Interviewer: The target is a single-stranded DNA-binding protein from Chloroflexota: MNKIMLIGNLGRDPEMSYTPTGVAVTKFSLAVNRISKSPSGERQEETDWFNIVTWRQLAETCNTYLHKGQKVYIEGRLTQRKYTDKEGNQRTAVEVIANDMEMLTPKNQSGSSGFIGEDEGDALGELDDHPF

The starting design is a 78-residue minibinder: SYYLSEEEYEEALEEIERQFEEARENFDMQRAIRLFERVLDLLEMYMEQGMDNDELFQRMMELMEEMEDFVEALQANQ

Predicted starting complex, target first:
Amino acid sequence: MNKIMLIGNLGRDPEMSYTPTGVAVTKFSLAVNRISKSPSGERQEETDWFNIVTWRQLAETCNTYLHKGQKVYIEGRLTQRKYTDKEGNQRTAVEVIANDMEMLTPKNQSGSSGFIGEDEGDALGELDDHPF
Amino acid sequence: SYYLSEEEYEEALEEIERQFEEARENFDMQRAIRLFERVLDLLEMYMEQGMDNDELFQRMMELMEEMEDFVEALQANQ
């Protein structure tokens, strides 16, 4: 079984392009926080980054409605793709091929004029579950 | 949504691969574009029904990449 479900925040605005065959593709990165324990037992917060790939109607929807910092649910399949980096080393890219997306940011906050910095702390600061 | 069995996916992909080989031999870019969309239709249906067959999934992804490369090569030579 290969299925992945993610909840996280966009690191940047989505990037939409078209394949050579004319099919819409939208890509974005998703920050997923997790809680772990240090060797001393202290609670730690770590961030995992996932590369999301969408096609066709889902790509157009994501490009139209998603913005940097938006909280989303993503469902899809995890893939591994090999490539050669700028230094000539073989690397493996981990990508999520999405088949479903659901916006979790409350509608009255999606148009916020709030500060959205890519390297600044969590601009959304809102870790509460209210409201959807 | 219409669901397919693993055997039905395999049969559809075999036919698409056969037609792609013909499109490649004849330099038929438009046919390759249509075949790409058929593979993408299968991939979307595959994911919607939640089928769990990594080999089948990888086959669809690889085939789509081959079709993209073919179309791109033909566009570069026009």

Where do they meet?

Designer: The binder's second and third helices cover target strands bearing Val23, Trp55, Arg77 and Ile97, along with loop residues Pro20, Thr21 and Arg56. The loop joining those helices reaches the target's N-terminus. All structures here, and all verdicts on whether binding rises, falls or holds, are computed rather than measured.

Interviewer: Is the R31A mutant predicted to bind more weakly than the starting design, or more strongly?

Designer: Probably neither; the predictions are roughly equal. Neither arginine nor alanine at this helix 2 position keeps steady contact with the target. The starting sequence remains the working design.

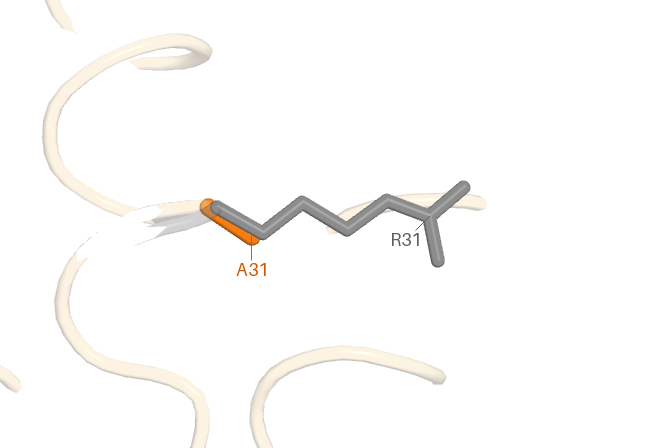
R31A, with the old side chain gray and the new one orange; target residues, blue in the close-ups, are too distant to appear here. Only one of the repeated predictions is pictured each time, with dashes for its possible hydrogen bonds; the text follows the consensus of the predictions, so the two can differ.

Interviewer: Is D41F likely to reinforce the interaction?

Designer: No, it is predicted to undermine it. Asp41, on binder helix 2, forms a salt bridge with target Arg56. Phenylalanine has no charge to offer, and the mutant finds no reliable placement. We keep aspartate.

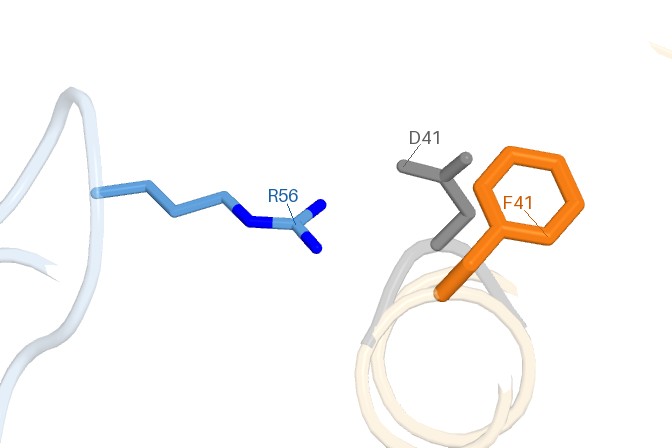
D41F beside target Arg56.

Interviewer: Does E68R make the modelled association less stable?

Designer: Yes, far less stable in the prediction, so Glu68 stays. It rests on target Thr19 and Pro20 from helix 3, while the arginine mutant cannot be positioned with confidence. Extra length or reversed charge may be responsible, but the contacts don't settle it.

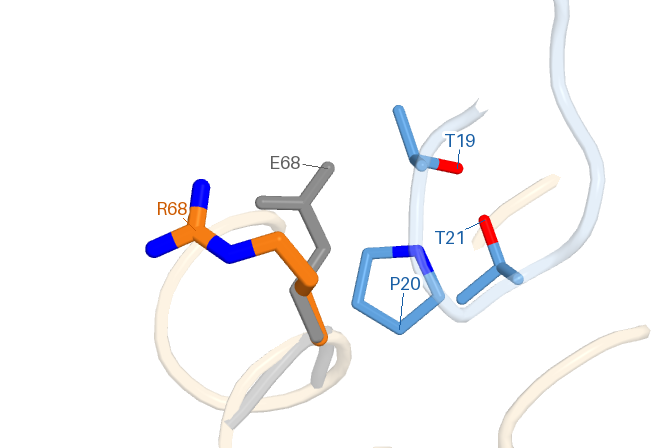
E68R laid onto the earlier design's pose, with target Thr19, Pro20 and Thr21.

Interviewer: Assess whether E44A damages predicted binding.

Designer: It does; predicted binding suffers. Glu44, a helical turn beyond Asp41, also pairs with target Arg56, whereas alanine makes no lasting contact. One acid apparently cannot do the work of both, and we keep Glu44.

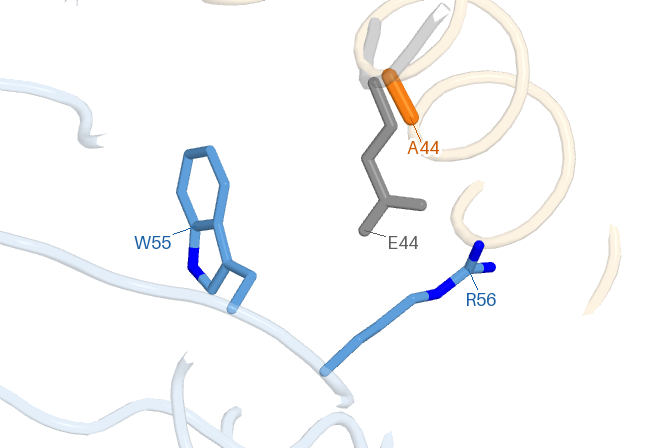
E44A near target Trp55 and Arg56.

Interviewer: Is L40W expected to bind more weakly than the working design, or more strongly?

Designer: Much more weakly, the prediction says. Leu40, on helix 2, nestles against target Val23, Trp55 and Arg56. With tryptophan the binding arrangement becomes uncertain, perhaps because its rigid rings don't fit that space. Leucine stays.

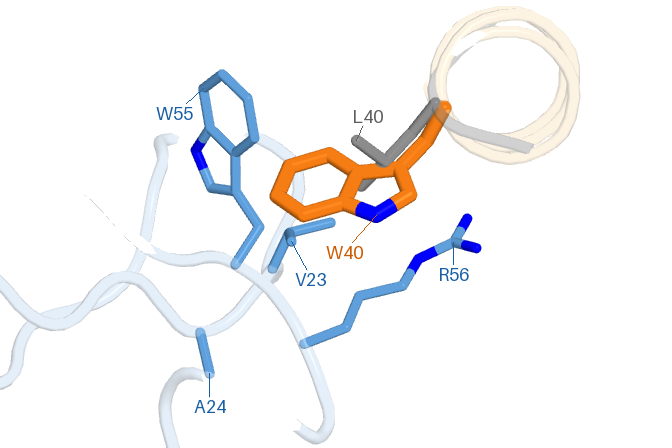
L40W superimposed on the earlier design's pose, with target Val23, Trp55 and Arg56.

Interviewer: Should E72K reinforce the interaction?

Designer: No, it is expected to leave it as is. Glutamate and lysine at this helix 3 position both lean on target Pro20, which suggests that their carbon stems matter more than their charges. The mutation is not adopted.

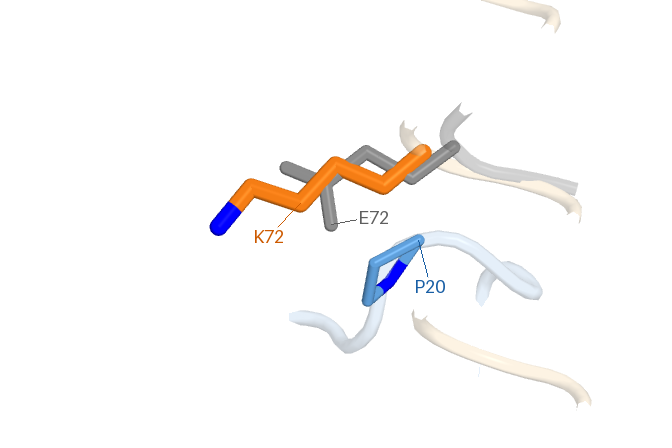
E72K beside target Pro20.

Interviewer: Does D41E destabilize the modelled association?

Designer: Yes, it is predicted to be less stable. Glutamate keeps the charge but only grazes target Arg56, and binder Glu37 loses its backbone hydrogen bond to that arginine. Taken with the phenylalanine result, this suggests the position needs both aspartate's charge and its short reach, so Asp41 remains.

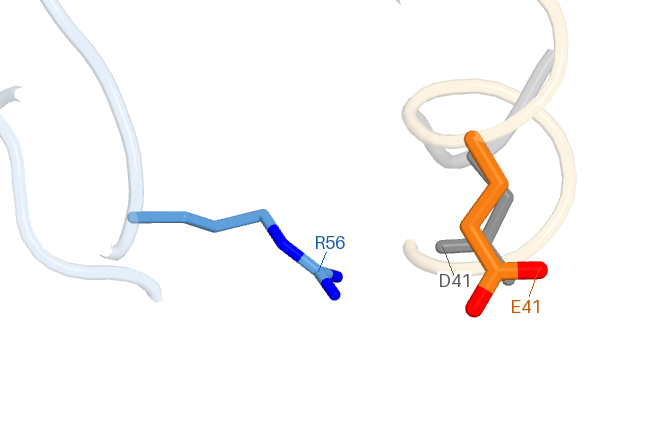
D41E next to target Arg56.

Interviewer: Assess whether L40V harms computed binding.

Designer: It does; modelled binding suffers badly, with no dependable docking position. The shorter, branched valine may fail to span target Val23, Trp55 and Arg56 as leucine does. Shrinking this residue looks costly just as enlarging it does, and we retain Leu40.

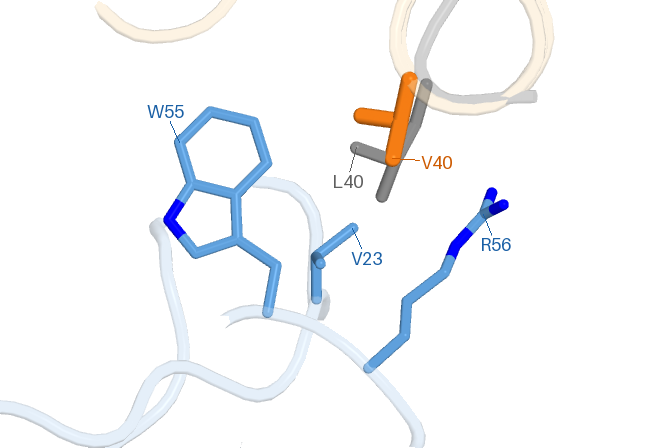
L40V with target Val23, Trp55 and Arg56.

Interviewer: Is V71M predicted to bind more weakly or more strongly?

Designer: More weakly, as modelled. Val71, late in helix 3, sits against target Pro20 and Thr21. Methionine is also hydrophobic, but longer and more flexible, and the mutant's placement is unclear. Valine stays.

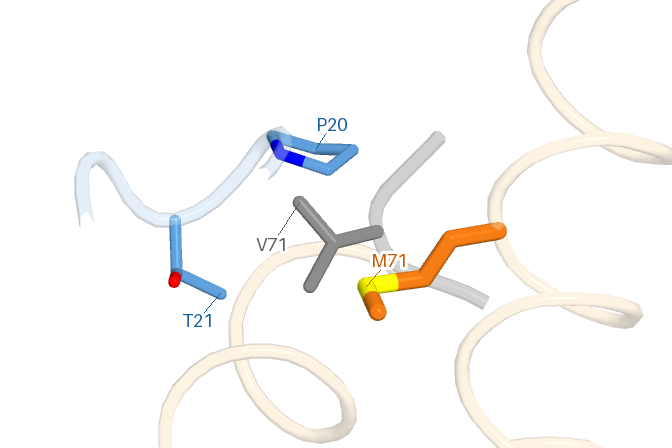
V71M near target Pro20 and Thr21.

Interviewer: Is V71Y likely to reinforce the interaction?

Designer: No, the predicted interaction is undermined, again without a trustworthy model of the complex. Both replacements are larger than valine, so I infer there is little room against target Pro20 and Thr21. The working design is unchanged.

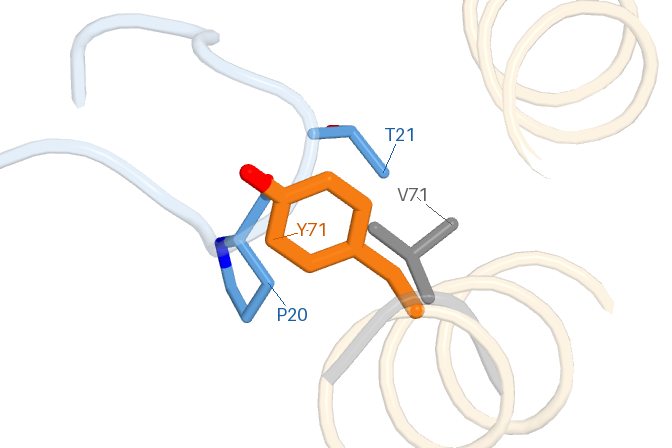
V71Y laid onto the earlier design's pose, with target Pro20 and Thr21.

Interviewer: Does G50D make the computed association less stable?

Designer: No, it is predicted to become more stable. Gly50, in the loop between helices 2 and 3, has no persistent target contact. Aspartate lies against target Lys3 and forms a salt bridge with it, a new charge pair that plausibly explains the gain. G50D enters the working design.

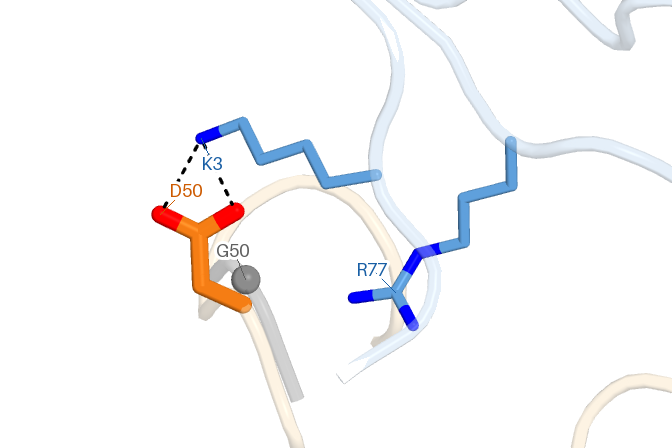
G50D with target Lys3 and Arg77.

Interviewer: Assess whether L40F damages modelled binding.

Designer: It does; predicted binding falls. Phenylalanine touches target Trp55 and Arg56, as leucine now does, but contacts shift elsewhere. Binder Glu68 gains hydrogen bonds to target Thr19 and Thr21, while binder Tyr46 loses its hydrogen bond to target Arg77 and binder Phe57 leaves target Ile97. The ring may tilt the binder. Leucine's shape seems to fit better than any alternative tried, and it stays.

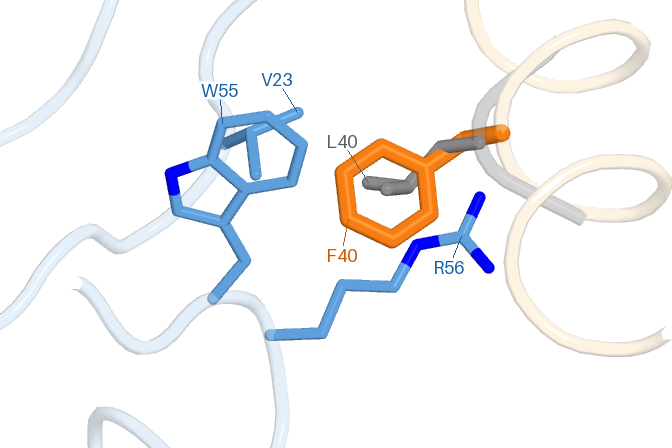
L40F with target Val23, Trp55 and Arg56.

Interviewer: Is E37N expected to bind more weakly than the working design, or more strongly?

Designer: More strongly, according to the prediction. Glu37, on helix 2, has a backbone hydrogen bond to target Arg56. Asparagine keeps it and adds another through its side chain, which seems to outweigh the contacts lost between binder Phe57 and target Thr79, and binder Glu68 and target Pro20. A well-placed neutral amide can evidently serve an arginine better than an acid that makes no salt bridge. We carry E37N forward.

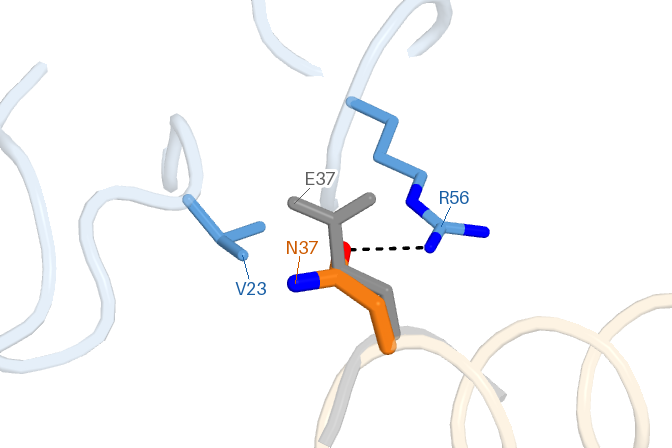
E37N near target Val23 and Arg56.

Interviewer: Is the interaction likely to be reinforced by Q75V?

Designer: No, it is expected to be severely undermined. Gln75, near the end of helix 3, hydrogen-bonds to the backbone of target Pro20. Valine's side chain cannot do that, and the mutant has no convincing bound position. That bond may pin this end of the helix, and Gln75 is retained.

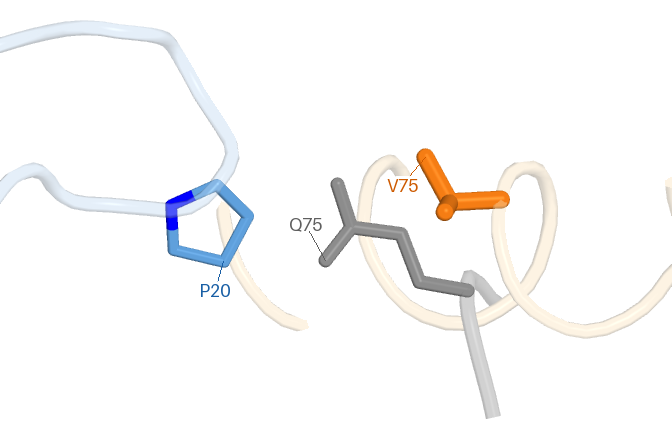
Q75V beside target Pro20.

Interviewer: Does E65W make the predicted association less stable?

Designer: No, the computed association becomes more stable. Glu65, on helix 3, only brushes target Arg81, whereas tryptophan packs against both Thr79 and Arg81. Broad aromatic rings often suit an arginine's flat, charged end. Binder Asp69 also gains a salt bridge to Arg81, and the Phe57 and Glu68 contacts lost earlier return, so the benefit may be shared. E65W joins the working design.

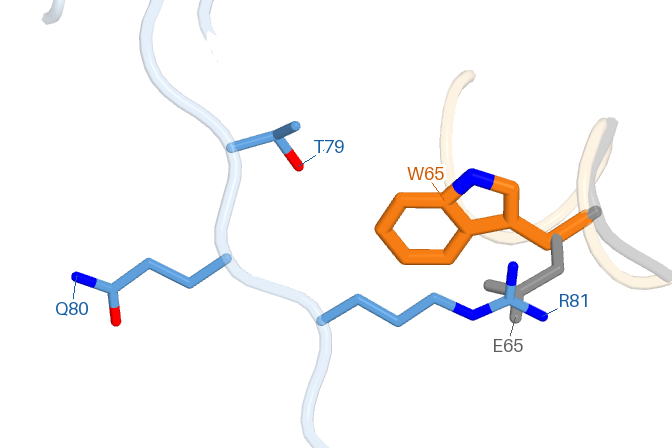
E65W with target Thr79, Gln80 and Arg81.

Interviewer: Assess whether I33V hurts computed binding.

Designer: It doesn't; predicted binding holds steady. Isoleucine and valine both meet target Thr21 from helix 2, so the extra carbon appears dispensable. With nothing gained, Ile33 stays.

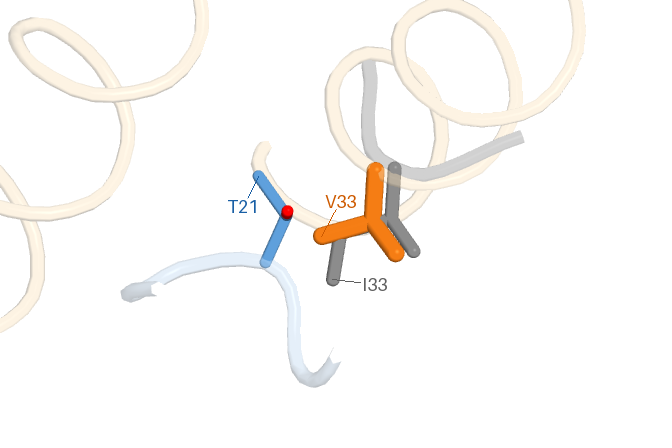
I33V next to target Thr21.

Interviewer: Is F36W predicted to bind more weakly or more strongly?

Designer: Probably neither; it is expected to be roughly equal. Phe36, on helix 2, covers target Thr21 and Val23. Tryptophan reaches Thr19 as well, but binder Val71 loses touch with Thr21, and the changes may cancel. We keep phenylalanine.

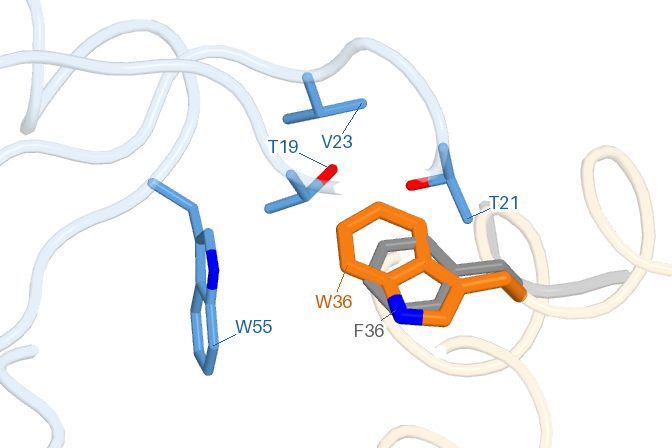
F36W with target Thr19, Thr21, Val23 and Trp55.

Interviewer: Which design is best overall?

Designer: The one carrying E37N, G50D and E65W, which has a confidently modelled interface and is predicted to bind far better than the start: SYYLSEEEYEEALEEIERQFEEARENFDMQRAIRLFNRVLDLLEMYMEQDMDNDELFQRMMELMWEMEDFVEALQANQ

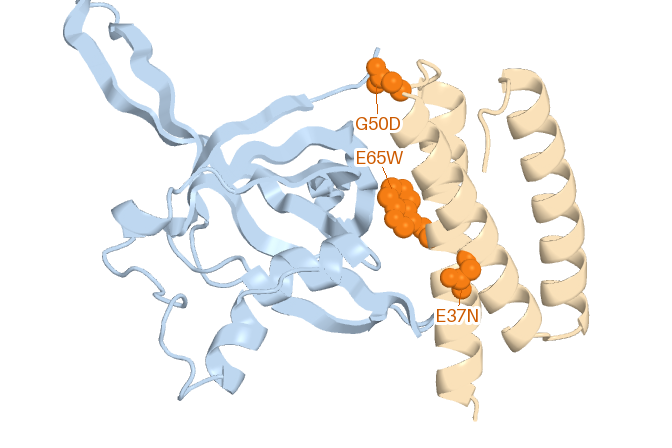
The whole final complex, with the target pale blue, the binder pale orange and the side chains that differ from the start as orange spheres.

Interviewer: What does this target want from a binder?

Designer: The predictions favor a fitted hydrophobic center with polar partners around it. Binder Leu40, Leu43, Met61 and Met64 gather on target Trp55, while Met47 and Phe57 cover target Ile97, though of these only Leu40 is tested by mutation.

The target's positive residues call for partners of the proper reach. Arg56 takes binder Asp41, Glu44 and Asn37. Lys3 takes binder Asp50, which also pairs with Arg77 in the final model. Arg81 takes the ring of binder Trp65 and the charge of Asp69. Around target Pro20, the models prefer binder Glu68, a compact Val71 and a hydrogen-bond donor such as Gln75.

Binder positions 31, 33, 36 and 72 tolerate the changes tried. The predictions argue against resizing Leu40, enlarging Val71, lengthening Asp41, putting arginine at 68, and removing either the acids facing Arg56 or the amide at 75.